# Redesigning a nanobody against immunity protein Imm1

The target is immunity protein Imm1 from Erythrobacter.

Target sequence: MSGFHSTLLLGGRPIDAVALREAIVAGSCRELQPGDYGTLQFADNGGERRTLMIEAIGGHGFSLAYDIYSQQQPMANSMWYSQGKEHAEGWLESDAEATVPASSLVSGEEAVRAIAEFLNCPVAAPASLAWTDSNNLEWPEVF

Starting nanobody, numbered sequentially along the chain: DVQLQASGGGSVQAGGSLRLSCVASQNVYLFYYMGWYRQVPGSQRERVALIQGNKDIVAGSVEGRFTISRDNAKNSIYLQMNNLKPEDSAVYYCRALGPMGYWGQGTQVTVSS

Predicted complex (target, then binder):
């Protein structure tokens, strides 16, 4: 698991990227549940980074963000939110006090599938979800 | 383990400006969800500003006066505070949002009339 780092918390406990991938391969990784959240990041030696951010919104679901950072091609730098509900408007506060689009909520099953896809191929956004460029969203200016 | 170092506090007259800095220790991880909080003795910490990617959100009490920014090359975030008021006097803390709740040491801001 070279180049991966995890701050992901599952069931109140940190899990590193190696342990997480082993659980997924073994078929023992359950869907995400309330209280599961954190970040997975891939970085190579060429200044490329891909980050999957997972925010929990109480018992309502999860908001995922996929960040693209390129040192060599900074015009490609972008952040994308998962697209779950077609008609949801507005913004929510996550359990960790982040502000996330209400439209970004996905299930714990969708979230763990996206995690598995990210660990398998971090240079592509998880293909099981649709994604919206954050720059195409109206962003709140005030809490 | 990430450590956050906040600096740039000090004393200033009302109407003045300060710029706070917060540098992450040594890691190559980019914290895309970061923020500034402040605390007056006897009160709870209050959220002042968040930066999430390249978007910033501020408390209504500081709208138009405070701006949060990020320099990914330096693993740093900043809080530019303009038109300071005595009510802005507090210890200011930076934070990286996440399960571990990483907090910086505070830096004192004192605004005199």

All structures and outcomes here are computed predictions, and none has been tested by experiment.

(1) R95D, in the binder's CDR3 loop, is predicted to make it bind the target worse. R95 forms a salt bridge with the target's E97, whereas the aspartate finds no lasting partner. The substitution both shortens the side chain and reverses its charge, so the likely cost is the lost attraction to an acidic part of the target. A new contact between binder Y33 and target M79 does not make up for it, and the starting design remains the running best.

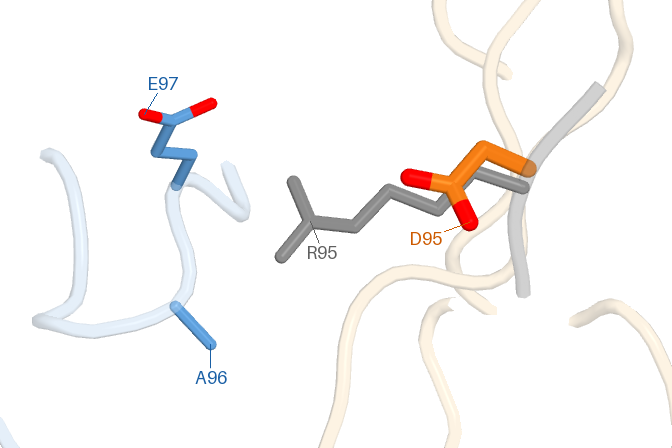
R95D beside target A96 and E97, with the old side chain in gray, the new one in orange and the target's residues in blue. Each close-up shows one of several predicted models, with close polar atoms joined by dashes; a bond that most other predictions lack is treated as absent in the text.

(2) As far as predicted binding goes, G98F in CDR3 is about neutral. The glycine only grazes target Y37, while the phenylalanine spreads across target G38, T39, M53, I54, E55 and A96. Next door, however, binder P99 gives up target L9, Y37 and G38 and meets T7 instead. The ring seems to gain its surface at a neighbor's expense, which is a reason to look beyond the substituted residue. G98 stays.

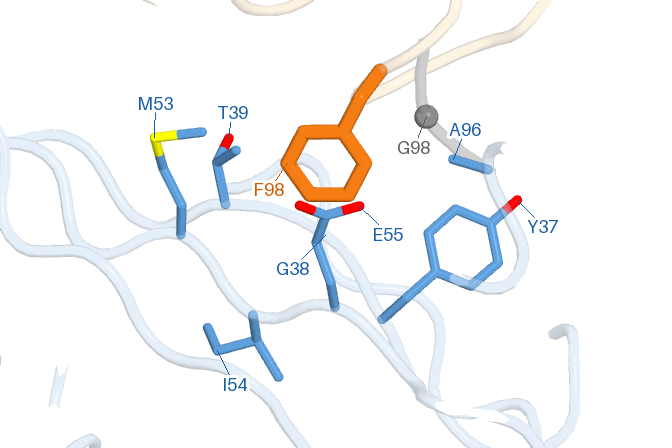
G98F with target Y37, G38, T39, M53, I54, E55 and A96.

(3) Against the running best, the CDR1 mutant V28E wins on predicted affinity. The valine has no stable contact with the target, and the glutamate makes a hydrogen bond through its backbone to target R49. The backbone of binder L30 also bonds to target Q41, and binder M100 settles against target P14. An acid near an arginine is a sensible pairing, but the new bonds use the binder's main chain, so the gain may come from how the loop sits. V28E is carried forward.

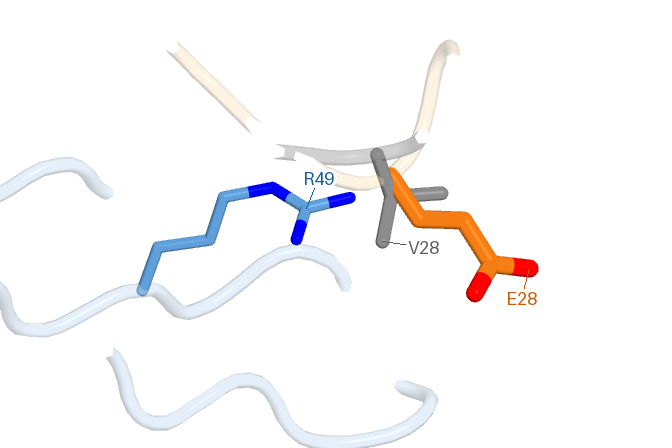
V28E and the target's R49.

(4) For the N54S mutant, in CDR2, the modelled interface binds much as before. The asparagine just brushes target N135, and the smaller serine makes no consistent contact. Elsewhere, the binder's framework residue N72 comes to rest on target Y69. Swapping one small polar residue for another at the fringe of the interface apparently matters little, and the running best keeps N54.

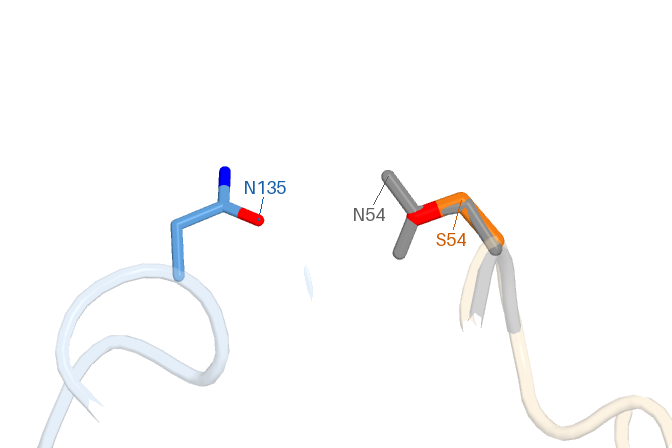
N54S and the target's N135.

(5) Computed against the running best, Q52H in CDR2 comes out negative for binding. The glutamine lies against target A98 and T99 and hydrogen bonds to the T99 backbone. Histidine does all of this and also reaches target W139. Meanwhile, binder Y29 and M100 both pick up target T7, and M100 leaves P14. These contacts do not clearly explain the loss. Q52 stays.

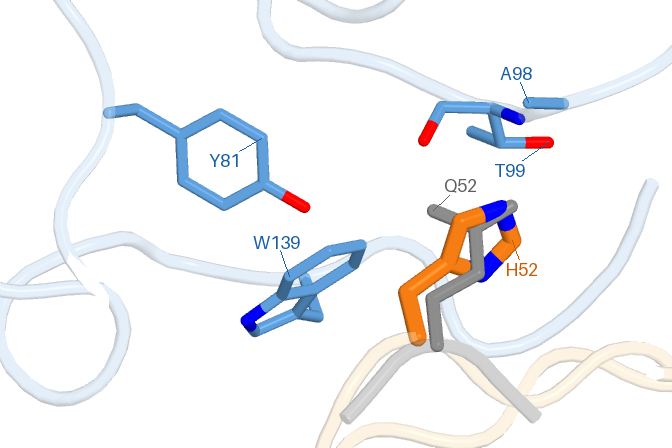
Q52H among target Y81, A98, T99 and W139.

(6) The predicted outcome of Y29R, in CDR1, is a loss in engagement of the target. Tyrosine and arginine both lean on target H5, but the mutant lacks the bond from the backbone of binder E28 to target R49. One plausible reading is that a positive charge so near R49 unsettles this stretch of the loop. The substitution is dropped.

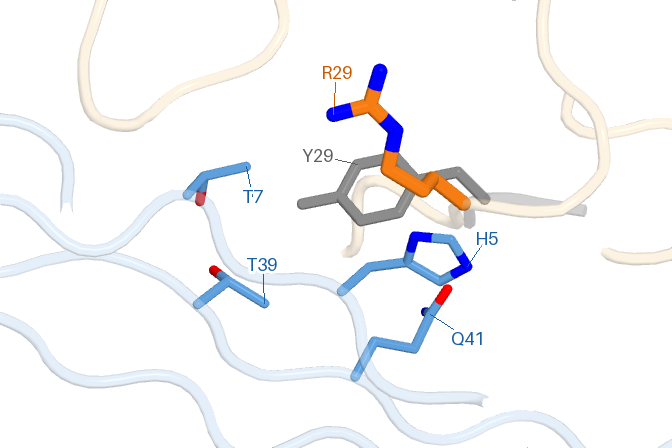
Y29R with target H5, T7, T39 and Q41.

(7) L50E, in CDR2, is expected to weaken the nanobody's hold on the target. The leucine makes only glancing contact with target E97, T99 and F143. The glutamate sits against T99 and hydrogen bonds to both its side chain and its backbone, and gains elsewhere include a salt bridge from binder E28 to target R49. Yet binder Y29 loses target H5, L30 loses its bond to target Q41, and Y33 loses target E55. Those losses, perhaps with the cost of placing an acid near target E97, appear to outweigh the new polar bonds. L50 stays.

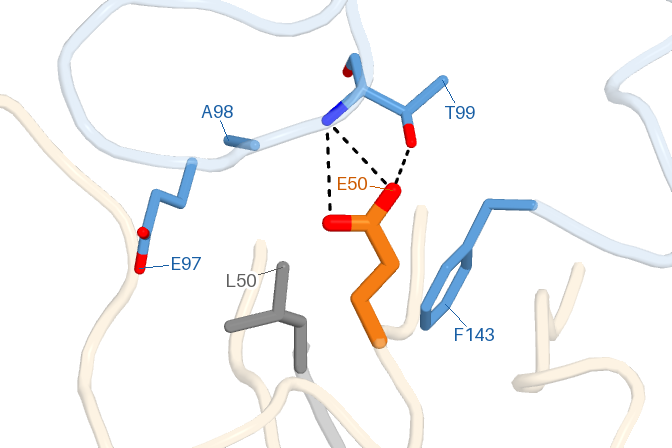
L50E beside target E97, A98, T99 and F143.

(8) For predicted binding, Y29F in CDR1 is beneficial. The tyrosine rests on target H5 alone, while the phenylalanine nestles against H5, T7, T39 and Q41. The two side chains differ only by a hydroxyl, so removing it probably lets the ring sit deeper without burying a polar group. Together with the arginine mutant, this suggests a patch that prefers a plain nonpolar ring, even though the residues lining it are polar. Y29F joins V28E in the running best.

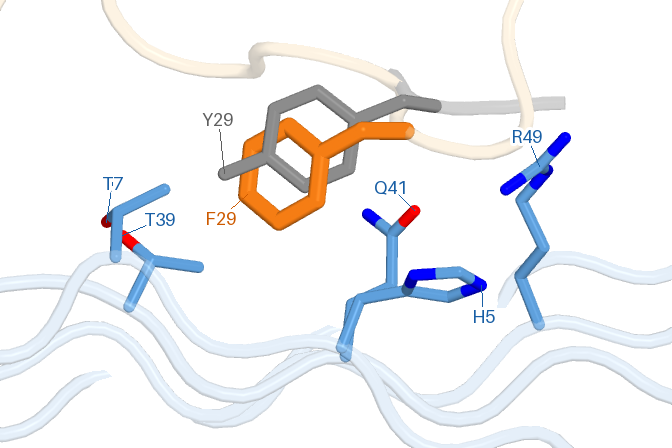
Y29F with target H5, T7, T39, Q41 and R49.

(9) The CDR3 mutant P99G roughly ties with the running best on predicted affinity. Proline covers target L9, Y37 and G38, and glycine trades that for a hydrogen bond from its backbone to target Y37. The backbone of binder G98 also bonds to target T7 and T39, and binder M100 takes over the contact with L9. A more flexible loop seems to recover about as much as the proline ring provided. With no clear gain, P99 stays.

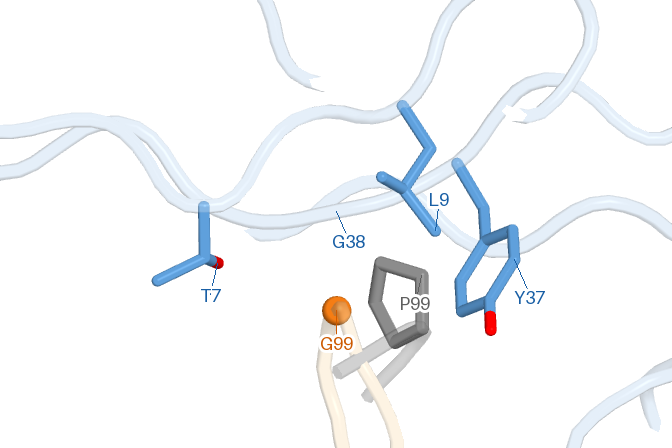
P99G near target T7, L9, Y37 and G38.

(10) With Y33H in CDR1, the interface is predicted to bind worse. The tyrosine fits among target M53, E55, M79 and A98 and hydrogen bonds to target Y81. Histidine keeps only M53 and M79. The neighboring binder Y32 also loses its bond to target D67 and its contact with M79, although binder I57 gains target W139. The smaller ring is probably too short to span this site and reach Y81, and Y33 is retained.

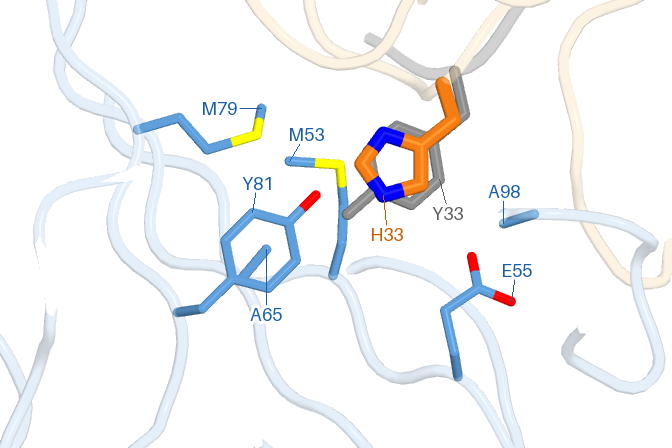
Y33H among target M53, E55, A65, M79, Y81 and A98.

(11) Compared with the running best, I57Y in CDR2 computes as strongly negative for binding. Isoleucine tucks against target T99, V142 and F143, and tyrosine holds on to T99 and F143 but misses V142. Binder N54 gains a hydrogen bond to target N135, while binder Y32 slips off target M79. These are modest changes for so large a drop and explain it only in part. A long, flat ring may fit beside the target's C-terminal tail less well than a compact, branched side chain. I57 stays.

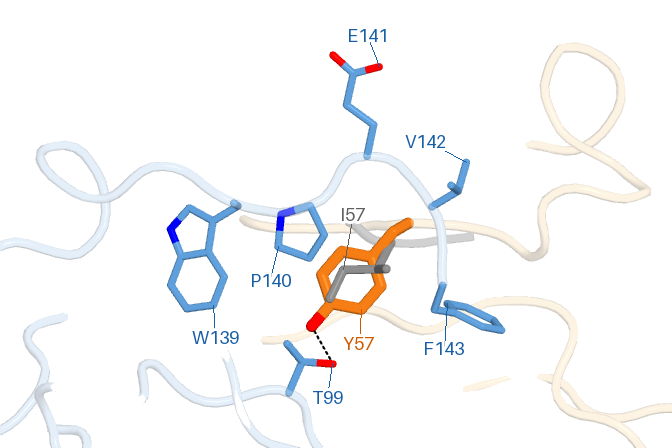
I57Y with target T99 and the stretch from W139 to F143.

(12) The outcome of pairing Y33L in CDR1 with L97Y in CDR3 is a large loss in predicted binding. Leucine at 33 still meets target M53 and A98, but gives up E55, M79 and the hydrogen bond to Y81. At binder position 97, the original leucine presses on target A98, whereas the tyrosine merely skims target A96 and E97. Binder Q52 picks up a bond to Y81 but no longer lies against A98 and T99, and binder Y32 loses its bond to target D67. The damage at 33 resembles that from Y33H, but the blame cannot be divided between two substitutions made together. Neither is kept.

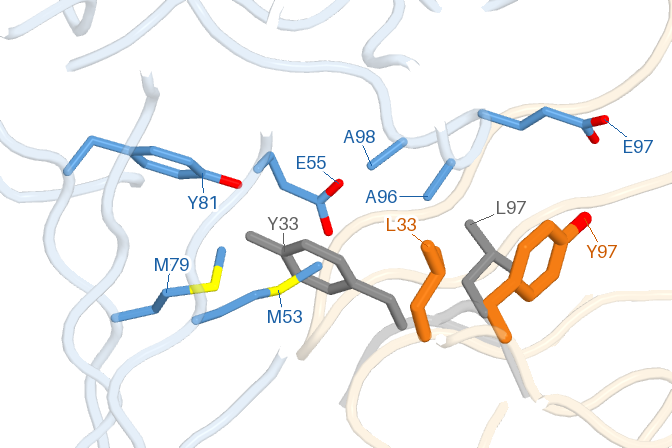
Y33L and L97Y with target M53, E55, M79, Y81, A96, E97 and A98.

(13) Q52V, in CDR2, makes the nanobody bind far worse in the prediction. Valine touches only target W139, giving up the glutamine's contacts with A98 and T99 and its hydrogen bond to the T99 backbone. The whole binder shifts on the target. Some new contacts form, including bonds from binder R47 to target T99 and from binder R95 to the backbone of target A96. But binder Y32 loses its bond to target D67, and binder Y33 comes away from target M53 and E55. Glutamine may help set the binding orientation, and since histidine keeps the T99 bond and still loses, its shape probably matters as well as its polarity. Q52 stays.

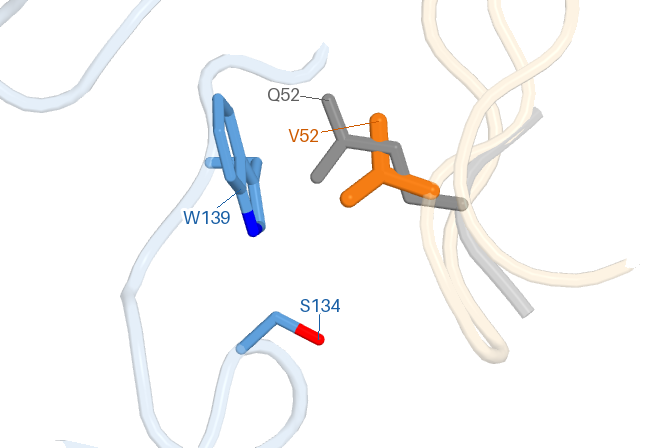
Q52V near target S134 and W139, with the old binder laid onto the new pose.

(14) As far as modelled binding goes, Y32E in CDR1 is roughly neutral. The tyrosine contacts target M53, D67 and M79 and hydrogen bonds to D67. Glutamate touches the same residues, but replaces the bond with a negative charge close to that aspartate. Binder L30 also gains target Y69. Like charges would normally carry a penalty, and the contacts do not make clear why none shows. The position seems tolerant, though the running best is unchanged.

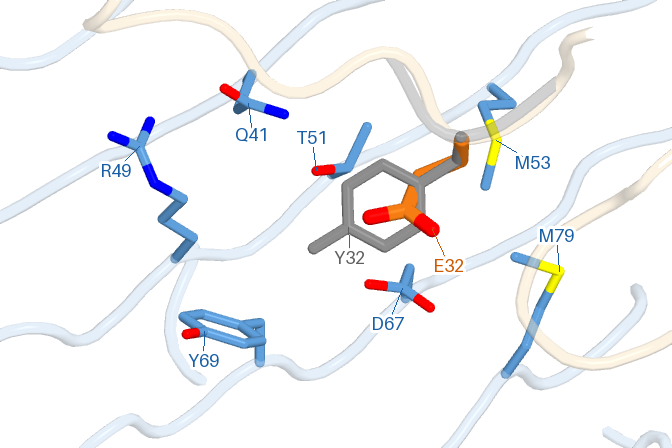
Y32E with nearby target residues, including M53, D67, Y69 and M79.

(15) Against the running best, the CDR1 double mutant L30F and Y32N wins on predicted affinity. Like the leucine before it, F30 lies against target R49 and bonds through its backbone to target Q41. N32 keeps the contact with target M53 and the hydrogen bond to D67, but no longer reaches M79. Further off, binder Q52 gains a bond to target Y81, and both Q52 and binder I57 meet target W139. An aromatic ring can pair well with arginine, and a smaller residue at 32 might let CDR2 settle closer, but neither substitution is tested alone, so the credit belongs to the pair. Both are carried forward.

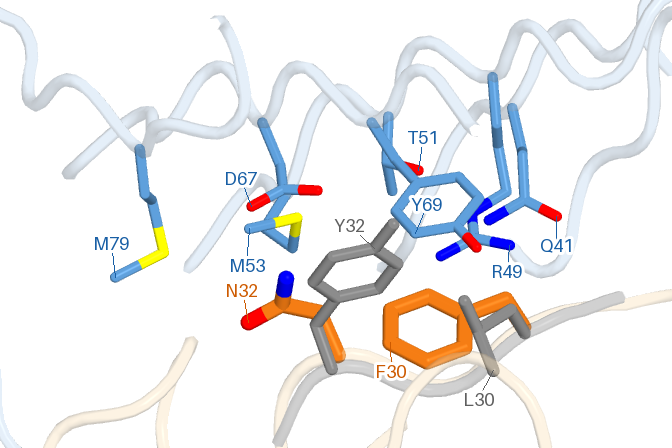
L30F and Y32N with target Q41, R49, T51, M53, D67, Y69 and M79.

(16) For the P99K mutant, in CDR3, the computed interface binds worse. The proline's contacts with target L9, Y37 and G38 dwindle to a faint touch on Y37. Binder M100 loses target P14 and binder Q52 loses target W139, while binder L50 and K55 gain target A98 and S134, respectively. Since glycine is tolerated here, losing the proline need not be costly in itself. The difference may be that lysine brings none of the backbone hydrogen bonds seen with glycine. P99 stays.

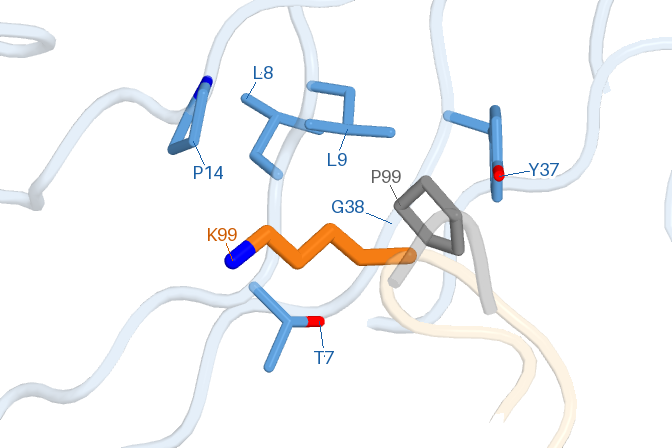
P99K near target T7, L8, L9, P14, Y37 and G38.

(17) Computed against the running best, I57W in CDR2 is negative for binding. Isoleucine now contacts target T99, W139, V142 and F143. Tryptophan exchanges V142 for P140 and hydrogen bonds to the P140 backbone, and binder Y33 and N54 gain target M79 and N135, respectively. However, binder V58 loses its main-chain bond to target E141, and binder Q52 parts from target Y81 and W139. As with tyrosine, a large ring misses V142, and here it appears to disturb the backbone pairing with the tail as well. I57 is retained.

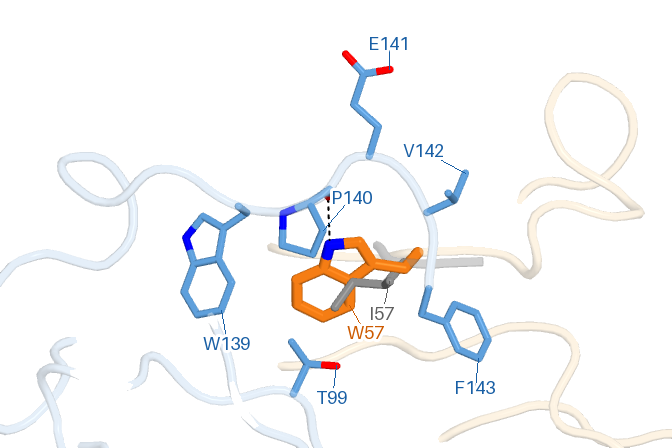
I57W with target T99, W139, P140, E141, V142 and F143.

The best design overall is mutant 15, which carries V28E, Y29F, L30F and Y32N, all in CDR1. It is predicted to bind far better than the starting nanobody, and its interface is modelled with confidence.

Final sequence: DVQLQASGGGSVQAGGSLRLSCVASQNEFFFNYMGWYRQVPGSQRERVALIQGNKDIVAGSVEGRFTISRDNAKNSIYLQMNNLKPEDSAVYYCRALGPMGYWGQGTQVTVSS

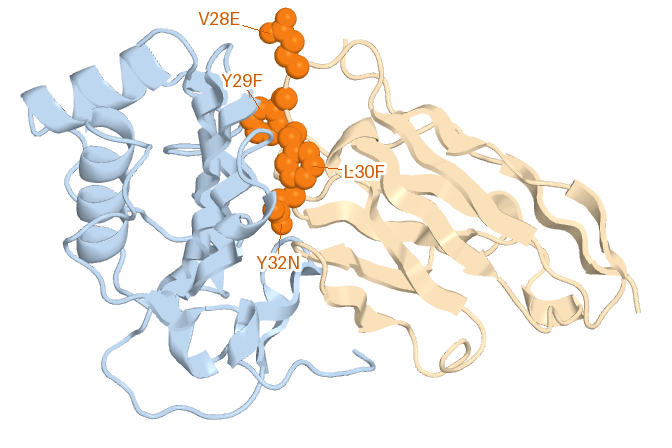
The whole final complex, with the target in pale blue, the binder in pale orange and the side chains that differ from the start as orange spheres.

Against Imm1, the predictions favor keeping a core that the starting nanobody already has. Binder position 33 is best served by tyrosine, which spans target M53, E55 and A98 and bonds to Y81. Position 52 favors glutamine, bonded to target Y81 and the T99 backbone. Position 57 favors a compact hydrophobic isoleucine against the target's tail, where the backbone of binder V58 pairs with target E141 and F143. Position 95 favors arginine opposite target E97. The binder's framework Y37 and R47 also engage the acidic patch at target E93 and E97, though no mutant tests them.

The predicted gains lie in CDR1: glutamate at 28, phenylalanine at 29 against target H5, T7, T39 and Q41, and phenylalanine at 30 together with asparagine at 32. E28 has no steady contact in the final model, so its role may be indirect. Positions 54, 98 and 99 accept serine, phenylalanine and glycine, respectively, without clear benefit. The predictions argue against acids at 50 and 95, positive charges at 29 and 99, large aromatic rings at 57, shorter side chains at 33, and histidine or valine at 52. Above all, they favor substitutions that leave the neighbors' contacts intact, since an extra hydrogen bond or a broader footprint can cost as much elsewhere as it gains, or more.